Mutating a nanobody against a Bacteroidota four-helix bundle protein

The starting design was a 121-residue nanobody, modelled lying across the helices of a four-helix bundle protein from a Bacteroidota bacterium.

Target: MEKQQRSQQLIDRAKEQAIAVINLADALPVTRSADVMARQIIRSAASVGANYRAACRARSHAEFVSKMHDVQEEADETQYWLELLFRKGYIERAVYDVIAKEASELTAIFTASYTTARKNRV

Starting nanobody: QVQLVESGGGLVQAGDSLRLSCAASGLTDNVLFMGWFRQAPGREREFVASILWSSGRTYGTDSVKGRFAISRDNAKNTMYLQMNSLKPEDTAVYYCAAVLRLLRLGLETYWGQGTQVTVSS

The predicted pose of the binder on its target:
Amino acid sequence: MEKQQRSQQLIDRAKEQAIAVINLADALPVTRSADVMARQIIRSAASVGANYRAACRARSHAEFVSKMHDVQEEADETQYWLELLFRKGYIERAVYDVIAKEASELTAIFTASYTTARKNRV
Amino acid sequence: QVQLVESGGGLVQAGDSLRLSCAASGLTDNVLFMGWFRQAPGREREFVASILWSSGRTYGTDSVKGRFAISRDNAKNTMYLQMNSLKPEDTAVYYCAAVLRLLRLGLETYWGQGTQVTVSS
């Protein structure tokens, strides 16, 4: 697959995950803790795709490595908030299992990309 | 009213294939995802595979990767699970699930009644 096509597919995939997370967050109960966690998870999930898109447009390898570091951190943070929502009882296990699976796969992909980019750093 | 009806289960030999179907009625544009779960005797229900309804992107648990494929037919509001290279450990009741975002009720999970899959060695 051409590099440009692979990058766009991953941008789209991260956006799809962010939309799924937003829909989940909008369905949370109206409580102070749910409001705080909803804000955090929406920010982190949306940031994954936004930072990855920015990384794909980096003007230097150093900028790419820096942006990819942010991408993998935001992806991992999204997993953290999903786990908290589940353990707090705000989302049921069936919902958690589906959304967390994709969050974990994206984290693995972006961590691997970051590790490779960092290794190639001067 | 959302209703999910599974079909396609049965008794098969190890190495055989089965195709499960989940016919959905009453779905709205607010479907977040649909998926397959399974429950073996004495075990908790576990995730098998899912499909994000807006895009058709699919996911599967590690134990079924490469053997099971989830798909959909939007014209028929039907989800499928193609199960290949079946093993005795795949024996379970398979449940179809749909997760909808309902305006005033939050997320709602709808379950089918289940279809038995039995794989003999």

Numbering runs sequentially along each chain, without an antibody scheme. The binder's Phe33, Phe37, Phe47, Val99, Leu107 and Trp111 covered a hydrophobic patch formed by target Ala94, Val95 and Val98. Its three binding loops, CDR1 to CDR3, also reached the target helix carrying Arg13 through Ala27. Every structure and binding outcome here comes from prediction, with nothing measured. Each round mutated the template, meaning the best design up to that point.

Round 1. F33Y added a hydroxyl to the CDR1 ring that rested on target Val95 and Val98. The variant was predicted to bind worse, and the template stood. No reliable pose emerged, so the cost of burying a polar group among valines is only a possible explanation.

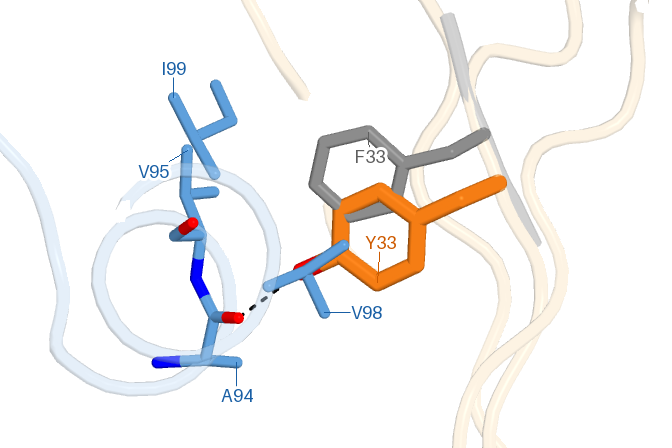
F33Y near target Ala94, Val95, Val98 and Ile99, with the old side chain gray, the new one orange and target residues blue. These views use one predicted model apiece and draw its polar contacts as dashes; the description keeps to bonds found in a majority of the models.

Round 2. L32Y+R104G changed binder Leu32, which touched target Ala20, and Arg104, which had no steady partner. The model suggested that the pair enhanced binding, and it became the template. Tyr32 hydrogen-bonded to the backbone of target Ala20 and spread onto Asn23 and Leu24, while Gly104 grazed target Asp26 through Val30. Wider aromatic coverage, a more pliable CDR3, or both may have helped.

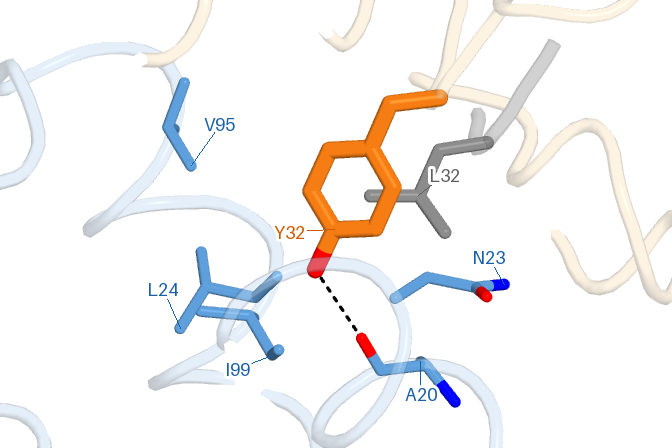
L32Y near target Ala20, Asn23, Leu24, Val95 and Ile99.

Round 3. L52M replaced a CDR2 leucine that only brushed target Ala20 and Val98. Predicted binding moved sharply upward, and the mutation was kept. Met52 settled against Ala20, perhaps because an unbranched chain reached it more easily. In CDR3, Arg101 and Gly104 gained hydrogen bonds to the backbone of target Asn23 and Ala27, respectively.

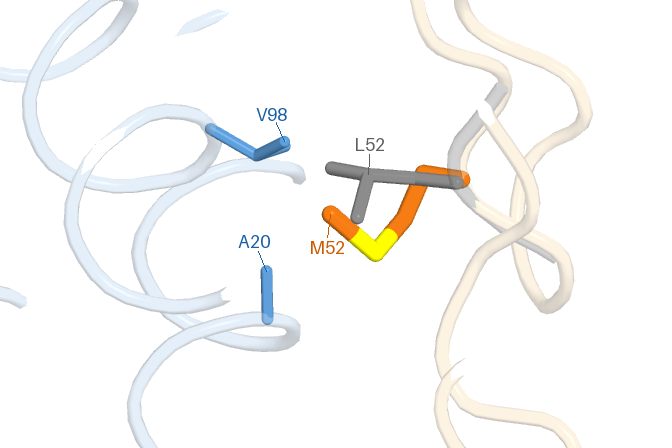
L52M near target Ala20 and Val98.

Round 4. Y32L+G104R restored two starting residues, replacing the tyrosine on target Ala20, Asn23 and Leu24 and the glycine bonded to Ala27. Modelled engagement was greatly reduced relative to the template, which stayed. Leu32 touched only Asn23, Arg104 found no lasting partner, and binder Met52 left Ala20. The methionine's fit therefore seemed to depend on one or both of the replaced residues.

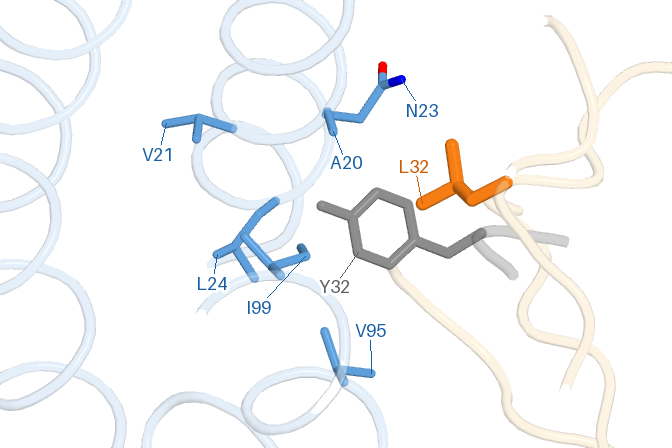
Y32L near target Ala20, Val21, Asn23 and Leu24.

Round 5. F33L+G106Y altered the ring on target Val95 and Val98 and a CDR3 glycine whose backbone bonded to that of target Ala27. All told, the variant was expected to bind far more weakly and was dropped. It had no dependable pose to show whether a smaller hydrophobic group or a bulkier loop mattered more.

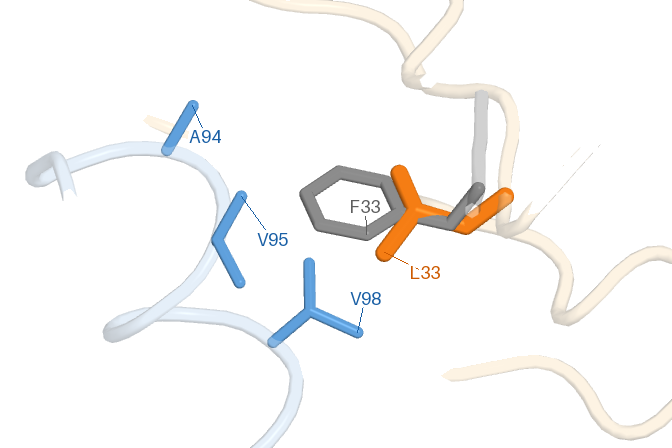
F33L near target Ala94, Val95 and Val98.

Round 6. G104L put a side chain on another glycine bonded to the backbone of target Ala27. With it in place, the binder was predicted to hold more loosely, so Gly104 stayed. Leu104 made no stable contact, and binder Gly106 and Arg101 also lost their contacts with Ala27. Glycine probably permitted a loop shape that neither leucine nor arginine favored.

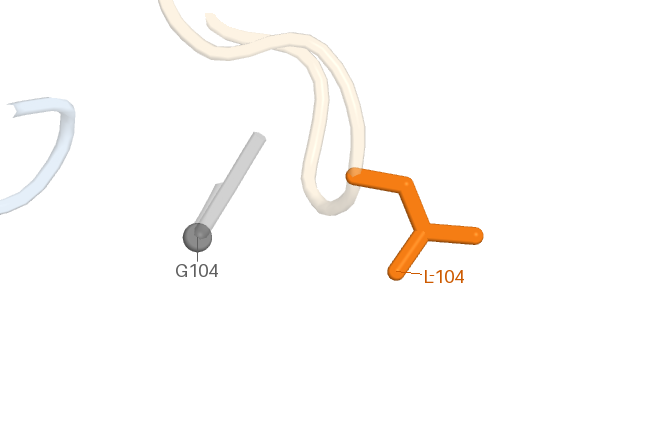
G104L, with the old binder laid onto the new pose and no target residue near enough to draw.

Round 7. F33R+S50T changed two binder residues lying against target Val98, with Phe33 also on Val95. The variant bound much worse in the prediction and was set aside. The model could not place it with confidence. A charge on the valine patch was a plausible cause, though the threonine's part could not be separated.

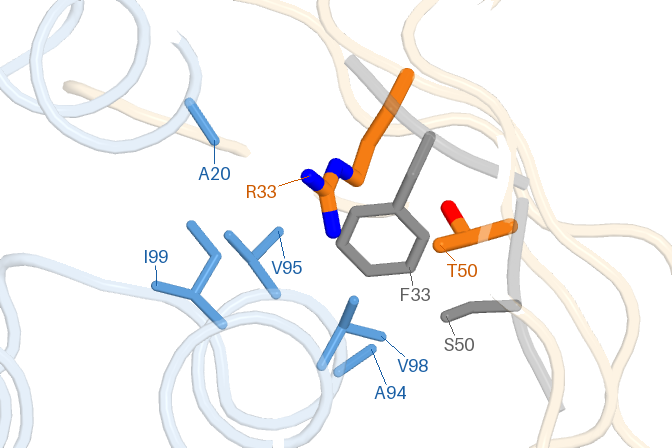
F33R+S50T near target Ala20, Ala94, Val95, Val98 and Ile99.

Round 8. L102Y replaced a CDR3 leucine that skimmed target Ala27. By the model's account it likely enhanced binding, and it joined the template. Tyr102 touched Ala27 just as lightly, so the contacts did not explain the gain.

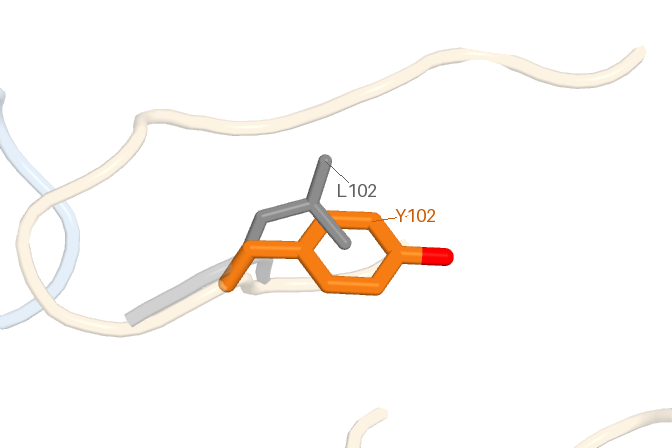
L102Y, with no target residue near enough to draw.

Round 9. Y32N+F33N exchanged both CDR1 rings for small amides. Tyr32 had covered target Ala20, Asn23, Leu24 and Ile99, and Phe33 the two valines. Computed binding fell steeply, and the template was retained. In a different pose, Asn32 bonded to the backbone of target Tyr90 and Glu92, and Asn33 to that of Ala27. These bonds apparently could not replace the aromatic packing.

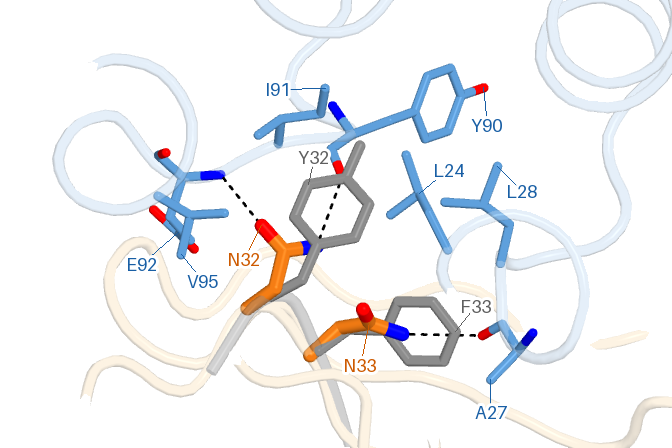
Y32N+F33N near target Ala27, Tyr90, Ile91 and Glu92, with the old binder laid onto the new pose.

Round 10. F33R, this time alone, replaced the ring on target Val95 and Val98. Predicted engagement was far below the template's, and Phe33 stayed. No trustworthy pose was found. Arginine was thus damaging without S50T, presumably because the valines offered nothing to offset its charge.

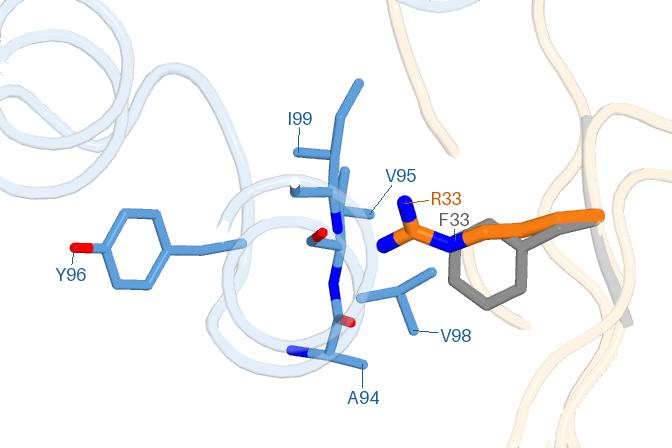
F33R near target Ala94, Val95, Tyr96 and Val98, with the variant laid onto the earlier design's pose.

Round 11. G106S+T109I changed the glycine bonded to target Ala27 and the threonine hydrogen-bonded to target Glu92. Overall, the variant was computed to bind much more weakly and was discarded. Its placement was uncertain. Isoleucine lacks the hydroxyl to pair with Glu92 and serine may have strained the loop, but neither was tested alone.

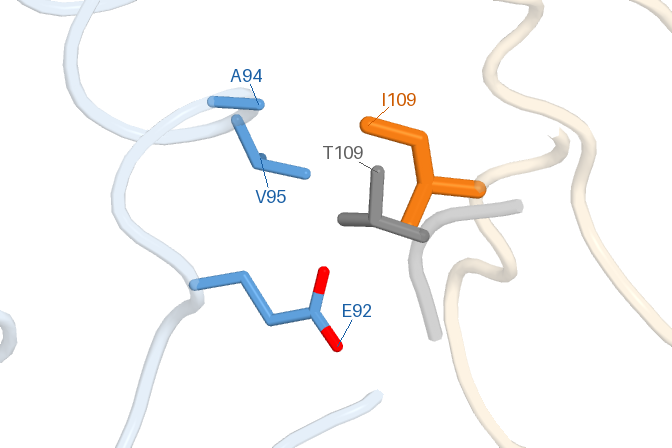
T109I near target Glu92, Ala94 and Val95.

Round 12. L103R+L107F replaced two CDR3 leucines, the first against target Asp26 and the second against Ala27 and Val95. The resulting binder was predicted to hold far more loosely and was not kept. Arg103 had no consistent partner, and Phe107 lay on target Asn23, Leu24 and Val95. Binder Tyr32 lost Asn23 and Met52 lost Ala20, suggesting that the new ring may have crowded its neighbors.

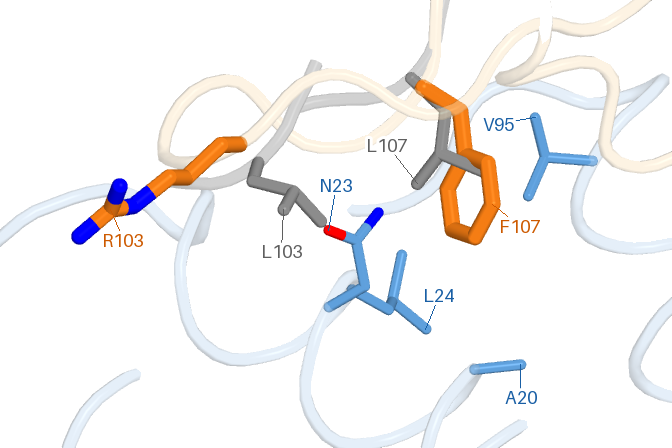
L103R+L107F near target Ala20, Asn23, Leu24 and Val95, with the old binder laid onto the new pose.

Round 13. R57L removed a CDR2 arginine that formed a salt bridge with target Glu16 but sat against the like-charged Arg13. The variant was predicted to bind about equally, leaving the template unchanged. Leu57 leaned on Glu16, and binder Met52 slipped off target Ala20. Losing an attraction and a repulsion together may have roughly cancelled out.

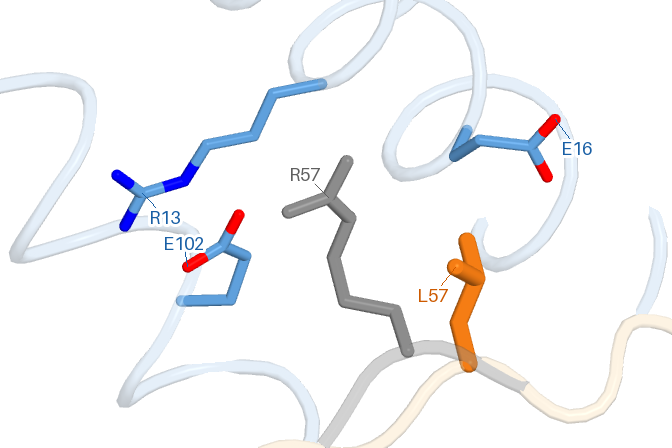
R57L near target Arg13, Glu16 and Glu102.

Round 14. F33Y+R101F changed the ring on the target's valines and an arginine that touched target Asn23 and Ala27, bonding to the former's backbone. The model indicated greatly diminished binding, and the template stood. Tyr33 bonded to the backbone of target Ala94 and kept Val98 but lost Val95, while Phe101 kept only packing against Asn23. Given round 1, the tyrosine probably contributed.

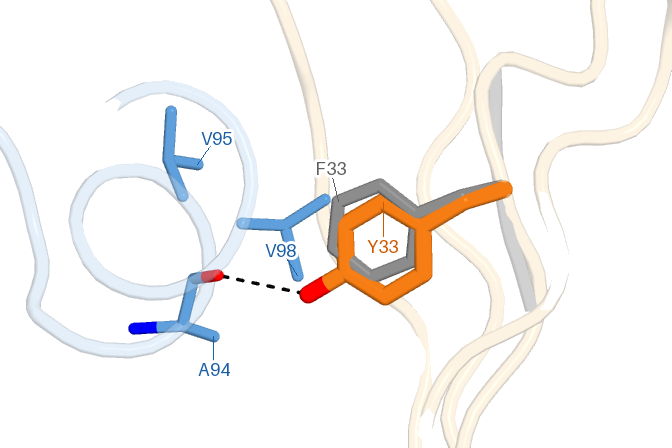
F33Y near target Ala94, Val95 and Val98, with the old binder laid onto the new pose.

Round 15. L103V+G106E shortened the leucine on target Asp26 and put an acid in place of a glycine bonded to Ala27. Predicted binding went strongly downward, and neither mutation was kept. Val103 lost steady contact, Glu106 only grazed target Ala27 and Pro29, and binder Gly104 lost its backbone bond too. A side chain at 106 may have pushed the loop away.

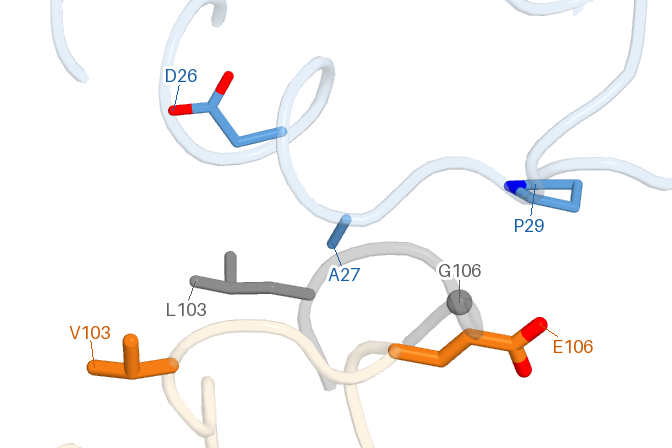
L103V+G106E near target Asp26, Ala27 and Pro29.

Round 16. R101A+L103R trimmed the arginine on target Asn23 and Ala27 and replaced the leucine on Asp26. Modelled engagement improved over the template, and both were adopted. Ala101 scarcely reached Ala27, while Arg103 formed a salt bridge with Asp26. That bridge was absent in round 12, so it may have needed room at 101, leucine at 107, or both.

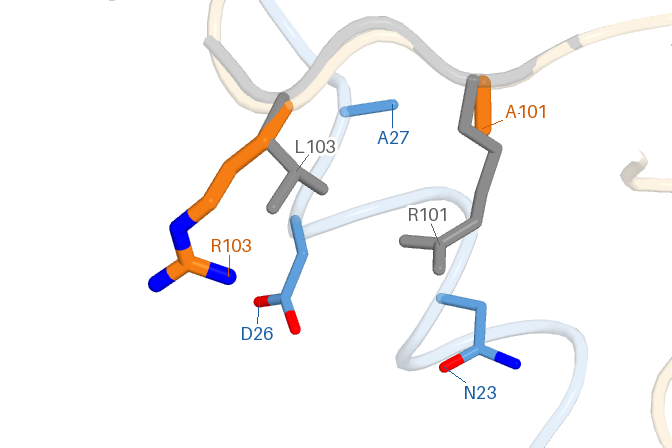
R101A+L103R near target Asn23, Asp26 and Ala27.

The best design carried L32Y+L52M+R101A+L102Y+L103R+R104G. It had a confidently modelled interface and was predicted to bind far better than the start.

Final nanobody: QVQLVESGGGLVQAGDSLRLSCAASGLTDNVYFMGWFRQAPGREREFVASIMWSSGRTYGTDSVKGRFAISRDNAKNTMYLQMNSLKPEDTAVYYCAAVLAYRGLGLETYWGQGTQVTVSS

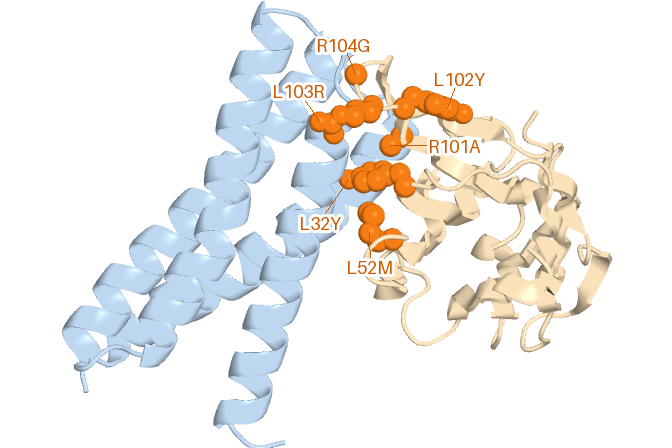
The final complex, with the target pale blue, the binder pale orange and side chains that differ from the start as orange spheres.

The predictions favor a binder that covers target Ala94, Val95 and Val98 with nonpolar side chains, centered on Phe33 and supported by Phe37, Phe47, Val99, Leu107 and Trp111. Around target Ala20, they favor a hydrogen-bonding ring at binder position 32 and a flexible methionine at 52. In CDR3 they favor glycines at 104 and 106, which appear to let the loop's backbone bond to target Ala27, and tyrosine at 102 for reasons that remain unclear. Arg103, introduced together with a small residue at 101, meets target Asp26. At the rim, binder Asp62, Lys65 and Thr109 pair with target Lys101, Glu105 and Glu92, respectively, while the salt bridge from binder Arg57 seems dispensable.

The predictions argue against polar or charged groups at binder position 33 and bulk at 104. Side chains at 106, a ring at 107 and loss of the hydroxyl at 109 also look best avoided, though each was seen only alongside another mutation.